User: Which surface of the target does this binder cover? The target is an Imm-5-like domain-containing protein from Streptomyces, possibly just one domain of it, and the starting design is a 93-residue minibinder.

Target: MLGRPAVDAVHPRWLRQRHHAVRTDTTDQLDRKVTPPAANGQRVQGRSSTACLRVRCPRSSVSSTPATICNLSPPSRPKLPCLLAVHAMVEDGLMAGDESEIALSKQDLREITAFAAACAEVVLAVFEADQPDDSRPRDAIGAAWEFARGGERGKYLRDTAWQALKAAKSADTAAAREAARAAMSAAGAAYLHPLAKATQVKHILGAGAHAARAAELVAGHSPDVGAEHVERAVHRATPVVVEVLKRFPAAPDGGGRVGELIRMLDADIRSLTLPK

Starting design: MSRLERIYLSFAERLANAEDPERVVREILRELERELARLDDDGDGDSEQEMALIKFFLQDALDSEDSRSFDRQEIVALLRDAAIFVARAASDS

Co-folded model of the target and the binder:
């Protein structure tokens, strides 16, 4: 078998530790510390709010609070946000006091990114069956996991998200395109911006929605398969994911079927019961 | 040439020729925010997702604390790639 340098070069170190990156959504031992979210303001826009029940992980456990919080804002107190961030807020008509900056620590971002990466992994095989020589979606998911596990948000992570988008554009089937977009969304989740805008919800939930859509397409456009994948993703949500999501407005209208899947995820995750 | 292709090429040209590239990137970010709202209203989720990713990269380039310096040519290339993707999608329709 002739080794291809490109194939070997695209197997990053996280792939060698693929004990959890390639597996389906099997239970993670760390989730023993996850507490199912409590109800809250689910009740989304006339959608059913009766789904607020305690969709618990079978092994819910006390949420870890956290330790070292890396703020994305400048160090020390919030006297003065980063000058660039202040300019962006003011020039966009978003006064810091008007929409208020969302509290969003680096640990929050790592948890969101882990959630998105786990969702995207579910359908990575759909892309790889279509494009067996294209590792870009796998690389994006791997880079997302590196950040989630303590790595830094840098040029490589950004570049893998962009390359996963290019992979989606090159895929031959709609299902593979959606799987690659899930991988893109997983890497992009690390860049969730702390502004109170509904469009930010797409960055939390996009990987799950695209993964559910990929699964629907494999199953011949079965909405029941999509709903099943949404339910599994909801069961992956940790208390941190629920709490972060609640800091943002509800998911926006529109967006076709992926938009519907985002709104389903949004409603169900917000409805999870958290311990007091 | 589609509206989105024109927009991305215009951004790339303005940045490539800018006397103050960081100011032009901030102007582009404001325009991207308005275009994202328009794409959301139109229900063009693929284009919205792509533009949102571009916006994140530009924000990261301006806000980086790790000395990863602003690279005008990299951002120009990114914007030109975006225009190509939009043009290709239009041809495939």

Expert: It covers a mostly helical surface where the target's Trp162, Leu165, Met184 and Tyr191 offer nonpolar contact among the positively charged Arg158, Lys166, Lys169, Arg181 and Lys202. The binder meets it mainly with helices 3 and 4. All structures and binding effects here are computed estimates that only experiments could confirm.

User: Is changing binder Asp63 to Arg and Gln73 to Glu neutral for binding?

Expert: No, it is predicted to be beneficial, and both edits carry forward. On helix 3, Asp63 lies against target Leu84, whereas Arg63, in a shifted pose, rests on target His193, despite the like charge of target Arg153 nearby. Position 73, on helix 4, makes no lasting contact either way. The His193 contact may help, but the edits are not tested separately.

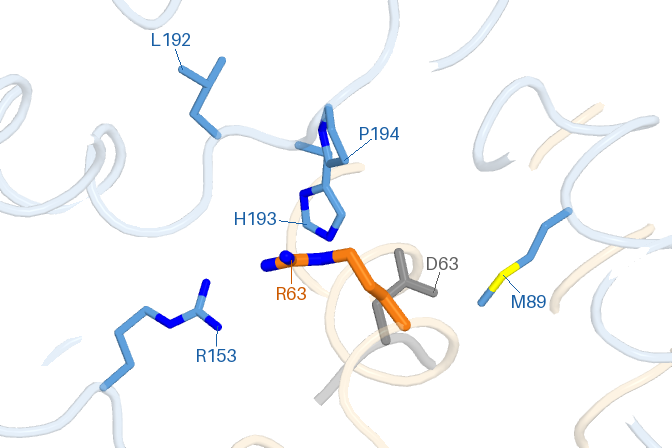
Binder Asp63 to Arg, with the old side chain gray, the new one orange, and target residues including Arg153, His193 and Pro194 blue. Here and below, any dashes link polar atoms that lie close in one sampled model; the text counts only contacts that most of the models share.

User: True or false: Phe57 to Met with Asp81 to His would outperform the best design so far.

Expert: False, it is predicted to underperform badly. Binder Phe57 sits against target Arg158 and Tyr191, while binder Asp81 touches target Trp162 and forms a salt bridge with target Lys166. The edited binder cannot be placed reliably, so its contacts are unknown. Giving up either the ring or the negative charge could be costly.

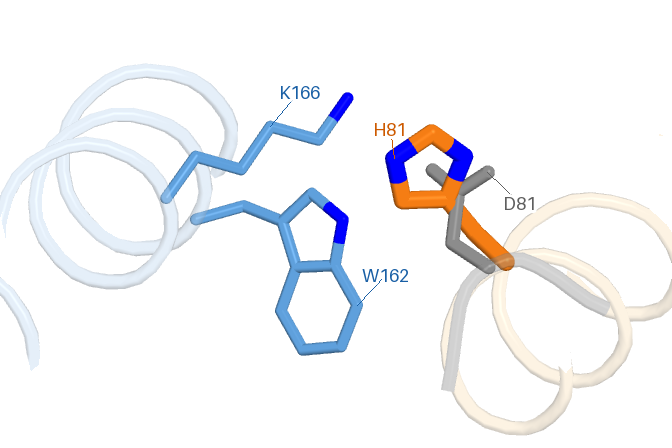
Binder Asp81 to His, overlaid on the earlier pose beside target Trp162 and Lys166.

User: Is Phe57 to Trp with Gln59 to Leu expected to keep, gain or lose binding?

Expert: It is expected to lose a great deal. Beforehand, binder Phe57 contacts target Arg158 and Tyr191, and its helix 3 neighbor Gln59 contacts target His193. Afterward, no dependable pose emerges. Tryptophan may be too bulky for the space phenylalanine fills, although this design alone cannot assign the blame.

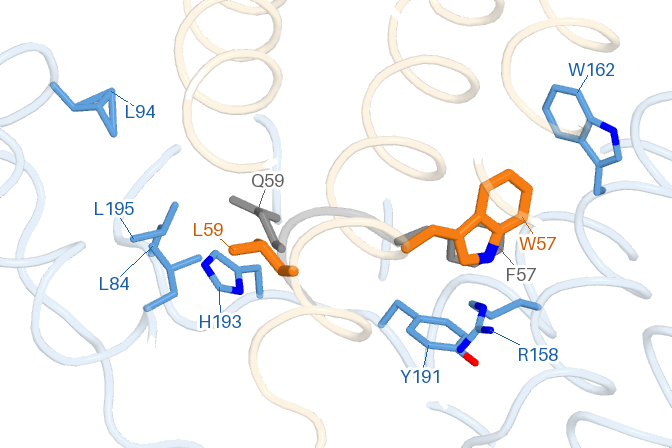
Binder Phe57 to Trp and Gln59 to Leu, with target Arg158, Trp162, Tyr191 and His193.

User: What is your verdict on Ile54 to Phe with Asp60 to Tyr: a help, a hindrance or neither?

Expert: A predicted hindrance. On helix 3, Ile54 leans on target Trp162, and Asp60 pairs with target Arg153 while touching target Tyr191. The new binding arrangement is uncertain. Two larger rings could crowd the interface, and tyrosine lacks the charge for that salt bridge.

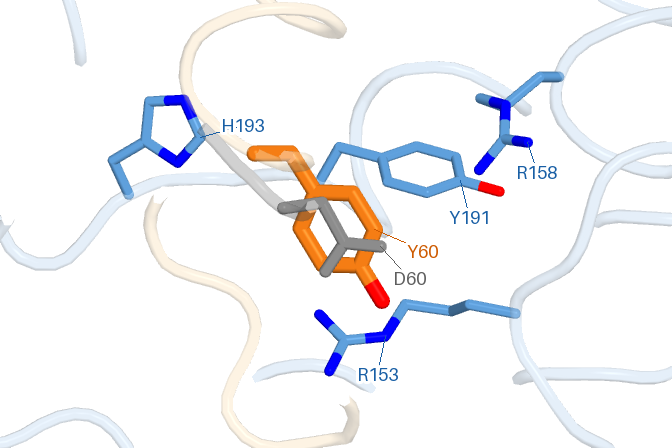
Binder Asp60 to Tyr, with target Arg153, Arg158, Tyr191 and His193.

User: Weaker or stronger: the binder with Gln49 to Glu?

Expert: Stronger, by prediction, making this the best design so far. Gln49, on helix 3, hydrogen-bonds to target Arg181, Ser185 and His210. Glu49 instead forms salt bridges with target Lys169 and Arg181 and touches target Leu165. The binder shifts, gaining some salt bridges and losing others, but an acid of nearly the same size plausibly suits this positive patch better than a neutral amide.

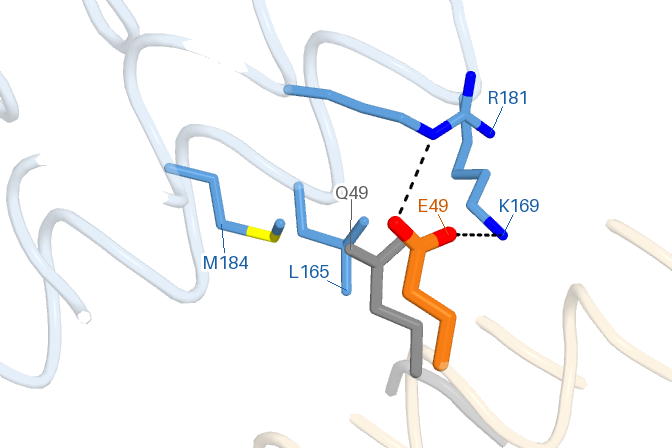
Binder Gln49 to Glu, with target Leu165, Lys169, Arg181 and Met184.

User: Is Glu49 to Asp with Glu50 to Trp a neutral change?

Expert: No, it is predicted to be highly detrimental. Both binder glutamates pair with target Lys169, and Glu49 also reaches target Arg181. There is no trustworthy pose for the replacements. Aspartate may be too short to reach those partners, while tryptophan removes a charge and adds bulk.

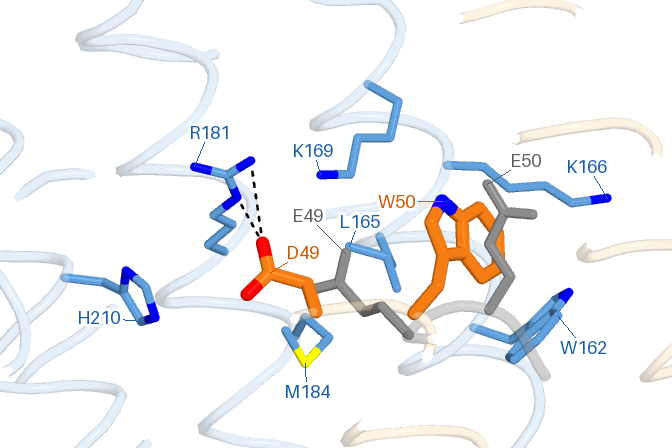
Binder Glu49 to Asp and Glu50 to Trp, with target Trp162, Leu165, Lys169 and Arg181.

User: True or false: Asp66 to Pro with Asp81 to Phe would beat the best design so far.

Expert: False, its computed binding is far weaker. Binder Asp66, in a loop, lies near the like-charged target Glu152, and proline there has no stable contact. On helix 4, Phe81 still touches target Trp162 but forfeits aspartate's hydrogen bond to it and the salt bridge with target Lys166. Those losses may outweigh any relief from repulsion, and proline could also distort the loop.

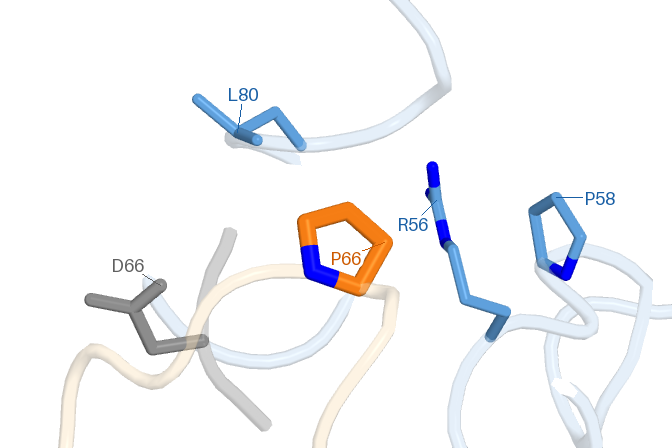
Binder Asp66 to Pro, with target Arg56, Pro58 and Leu80.

User: Should Phe85 to His keep, gain or lose binding?

Expert: It is expected to lose binding. Phe85, on helix 4, spans target Trp162, Lys166 and Lys169, while histidine retains only Lys166 as the pose shifts. The larger, less polar ring probably fits better against tryptophan and the hydrocarbon stems of the lysines.

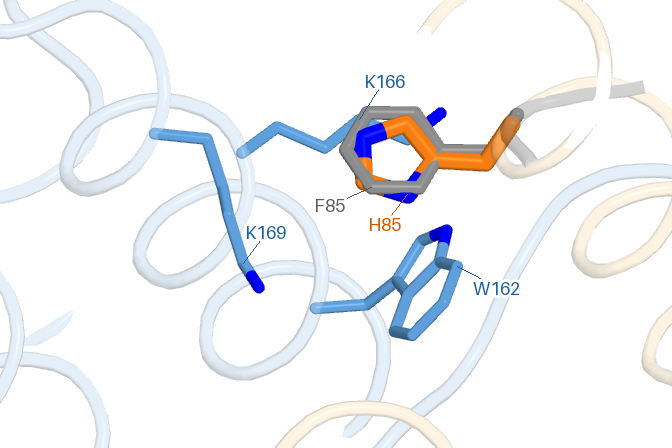
Binder Phe85 to His, with target Trp162, Lys166 and Lys169.

User: Is Arg63 to Asp together with Phe85 to His a help, a hindrance or neither?

Expert: A major hindrance in the predictions. The binder adopts a different pose, with position 63 leaving the vicinity of target Arg153 to touch target Lys79. Binder His85 contacts target Lys166 and Lys169 but again misses Trp162. Since histidine alone costs less, restoring the acid at 63 appears to add harm.

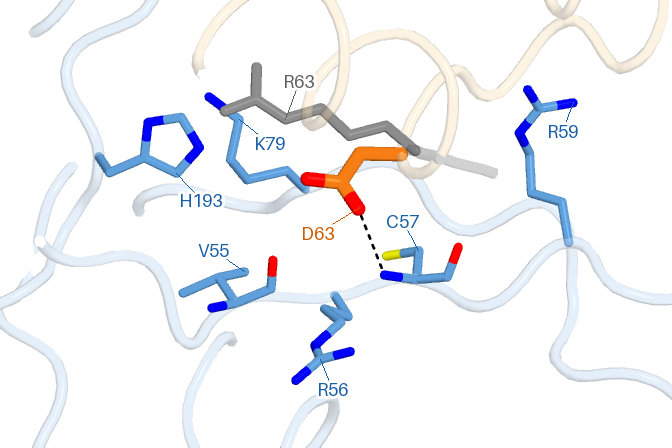
Binder Arg63 to Asp, with target Arg56, Arg59, Lys79 and His193.

User: Weaker or stronger with Ala61 to Val and Phe85 to Tyr?

Expert: Much weaker, as modelled. Binder Ala61 has no persistent contact, and valine only grazes target Arg158. Binder Tyr85 keeps target Lys166 but loses Trp162 and Lys169. The added hydroxyl may fit poorly, or the branched valine may unsettle helix 3.

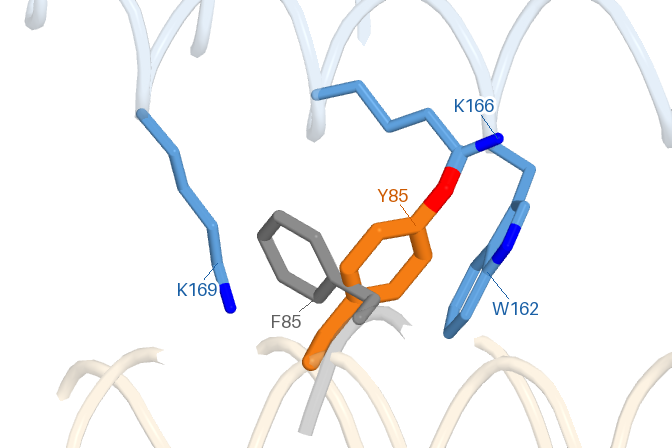
Binder Phe85 to Tyr, with target Trp162, Lys166 and Lys169.

User: Is Gly45 to Phe with Phe56 to Gln neutral as far as binding goes?

Expert: No, the predicted benefit is large, and both helix 3 edits are kept. Gly45 has no regular partner, whereas Phe45 lies on target Gly255 and Gly256, whose lack of side chains lets a ring approach the backbone. Binder Phe56 touches target His193 and His203, while Gln56 hydrogen-bonds to target His203 and the backbone of target Tyr191. Both the added packing and the polar pairing could contribute.

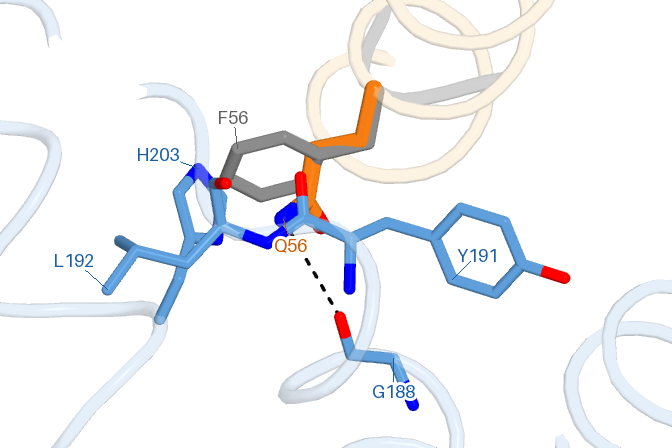
Binder Phe56 to Gln, with target Gly188, Tyr191, Leu192 and His203.

User: True or false: Phe45 to Asp would outperform that design.

Expert: False, it is predicted to fall far behind. Aspartate loses the ring's contact with target Gly255 and Gly256, and as the pose moves, binder Glu48 loses its salt bridge with target Lys202. This supports a role for the ring, though aspartate may also be unfavorable in itself.

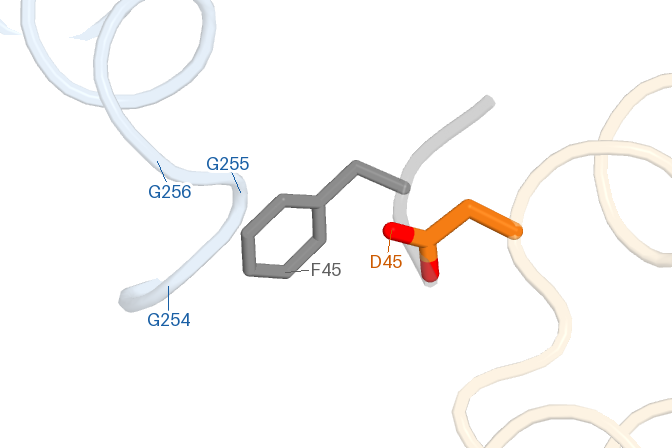
Binder Phe45 to Asp, with target Gly254, Gly255 and Gly256.

User: Would Asp46 to Arg with Arg68 to Gln keep, gain or lose binding?

Expert: A large loss is expected. Binder Asp46, on helix 3, pairs with target Arg177 and rests against target Arg181. Arginine loses that pairing and puts a positive charge beside Arg181. Binder loop position 68 holds no consistent contact before or after, so repulsion at 46 is the likelier cause, though it is not isolated.

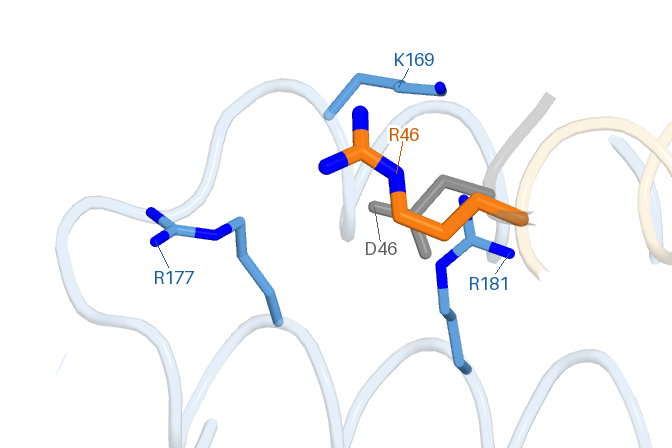
Binder Asp46 to Arg, with target Lys169, Arg177 and Arg181.

User: Your verdict on Arg30 to Tyr: help, hindrance or neither?

Expert: Neither, really. Predicted binding is about the same, so Arg30 stays. From helix 2, arginine only brushes target Leu94 and tyrosine only brushes target Asp92, which suggests a peripheral position.

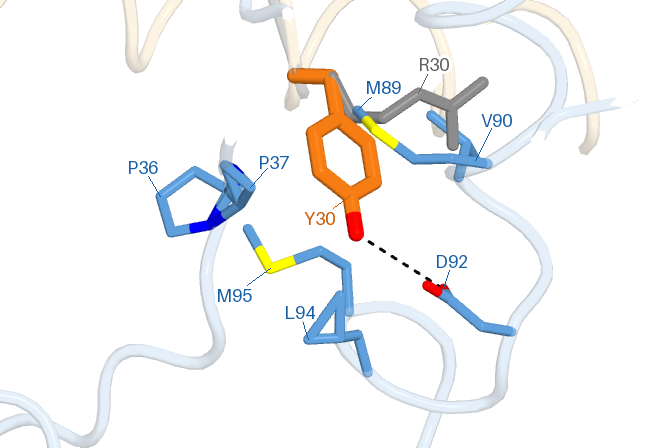
Binder Arg30 to Tyr, with target Asp92, Leu94 and Met95.

User: Weaker or stronger: the binder with Gln59 to Leu and Phe70 to Met?

Expert: Stronger in the predictions, so both edits join the best design so far. Binder Leu59 keeps glutamine's contact with target His193 and adds the nonpolar target Leu195. In the binder loop, Met70 reaches target Arg158, where Phe70 has no steady partner. The shifted pose also lets binder Gln56 form a backbone hydrogen bond to target His193. Either edit could supply the gain. Leucine's acceptability here points to Trp57 as the earlier problem, although the surrounding design has changed.

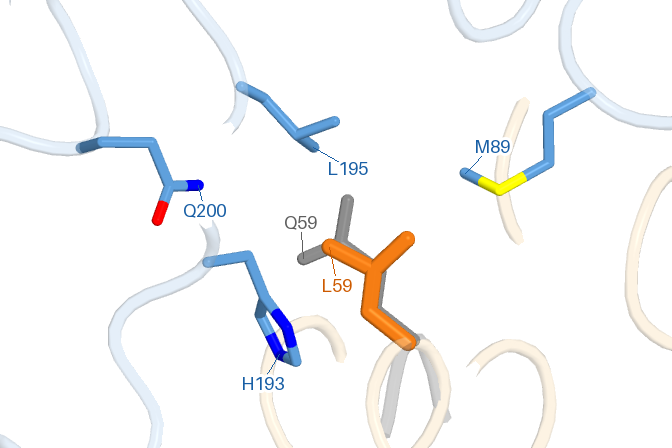
Binder Gln59 to Leu, with target Met89, His193, Leu195 and Gln200.

User: Is Arg63 to Lys a neutral change?

Expert: Yes, it is predicted to be about neutral, and Arg63 stays. Arginine now pairs with target Glu101 and touches target Pro194, whereas lysine rests on target His193, which binder Gln56 no longer contacts. The tie suggests that either long, positive side chain serves, and that this particular salt bridge is dispensable.

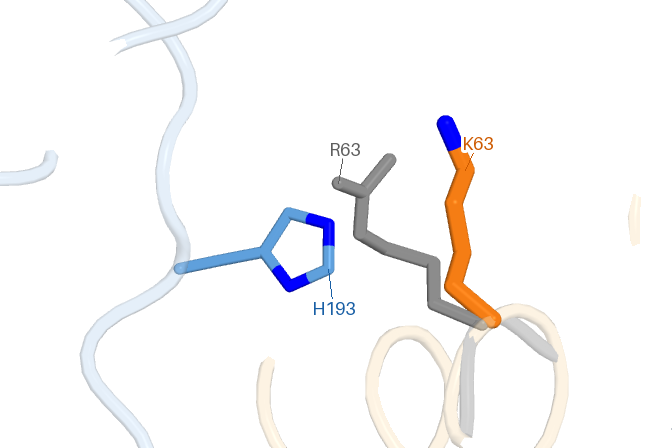
Binder Arg63 to Lys, with target His193.

User: Which design is best overall?

Expert: The one combining Gly45 to Phe, Gln49 to Glu, Phe56 to Gln, Gln59 to Leu, Asp63 to Arg, Phe70 to Met and Gln73 to Glu. It is predicted to bind far better than the start, with a confidently modelled interface.

Final design: MSRLERIYLSFAERLANAEDPERVVREILRELERELARLDDDGDFDSEEEMALIKQFLLDALRSEDSRSMDREEIVALLRDAAIFVARAASDS

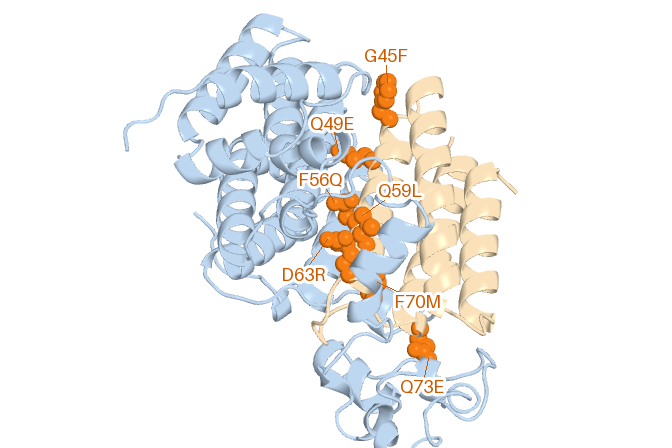
The whole final complex, with the target pale blue, the binder pale orange and the side chains that differ from the start as orange spheres.

User: What does this target want from a binder?

Expert: The predictions favor acids facing its positive residues: binder Asp46, Glu49 and Glu50 around target Arg181, and binder Asp81 at target Lys166. Of these, only Glu49 is supported by a single edit.

They also favor phenylalanine at binder 45, against the target's glycine loop, and at binder 85, against target Lys166 and Lys169. Between these, binder Leu53, Ile54 and Leu78 surround target Trp162, and binder Phe57 meets target Arg158 and Tyr191. Around the target's His193 loop, the favored binder has a hydrogen-bonding Gln56, a nonpolar Leu59 and Arg or Lys at 63, with Met70 reaching target Arg158, though these gains come from paired edits.

The predictions argue against Asp at binder 45 or 63 and His at 85. With less certainty about the individual edits, they also discourage replacing Phe57, adding a hydroxyl at 85, putting rings at 54 and 60, and shortening, removing or reversing the acids that face the target's lysines and arginines.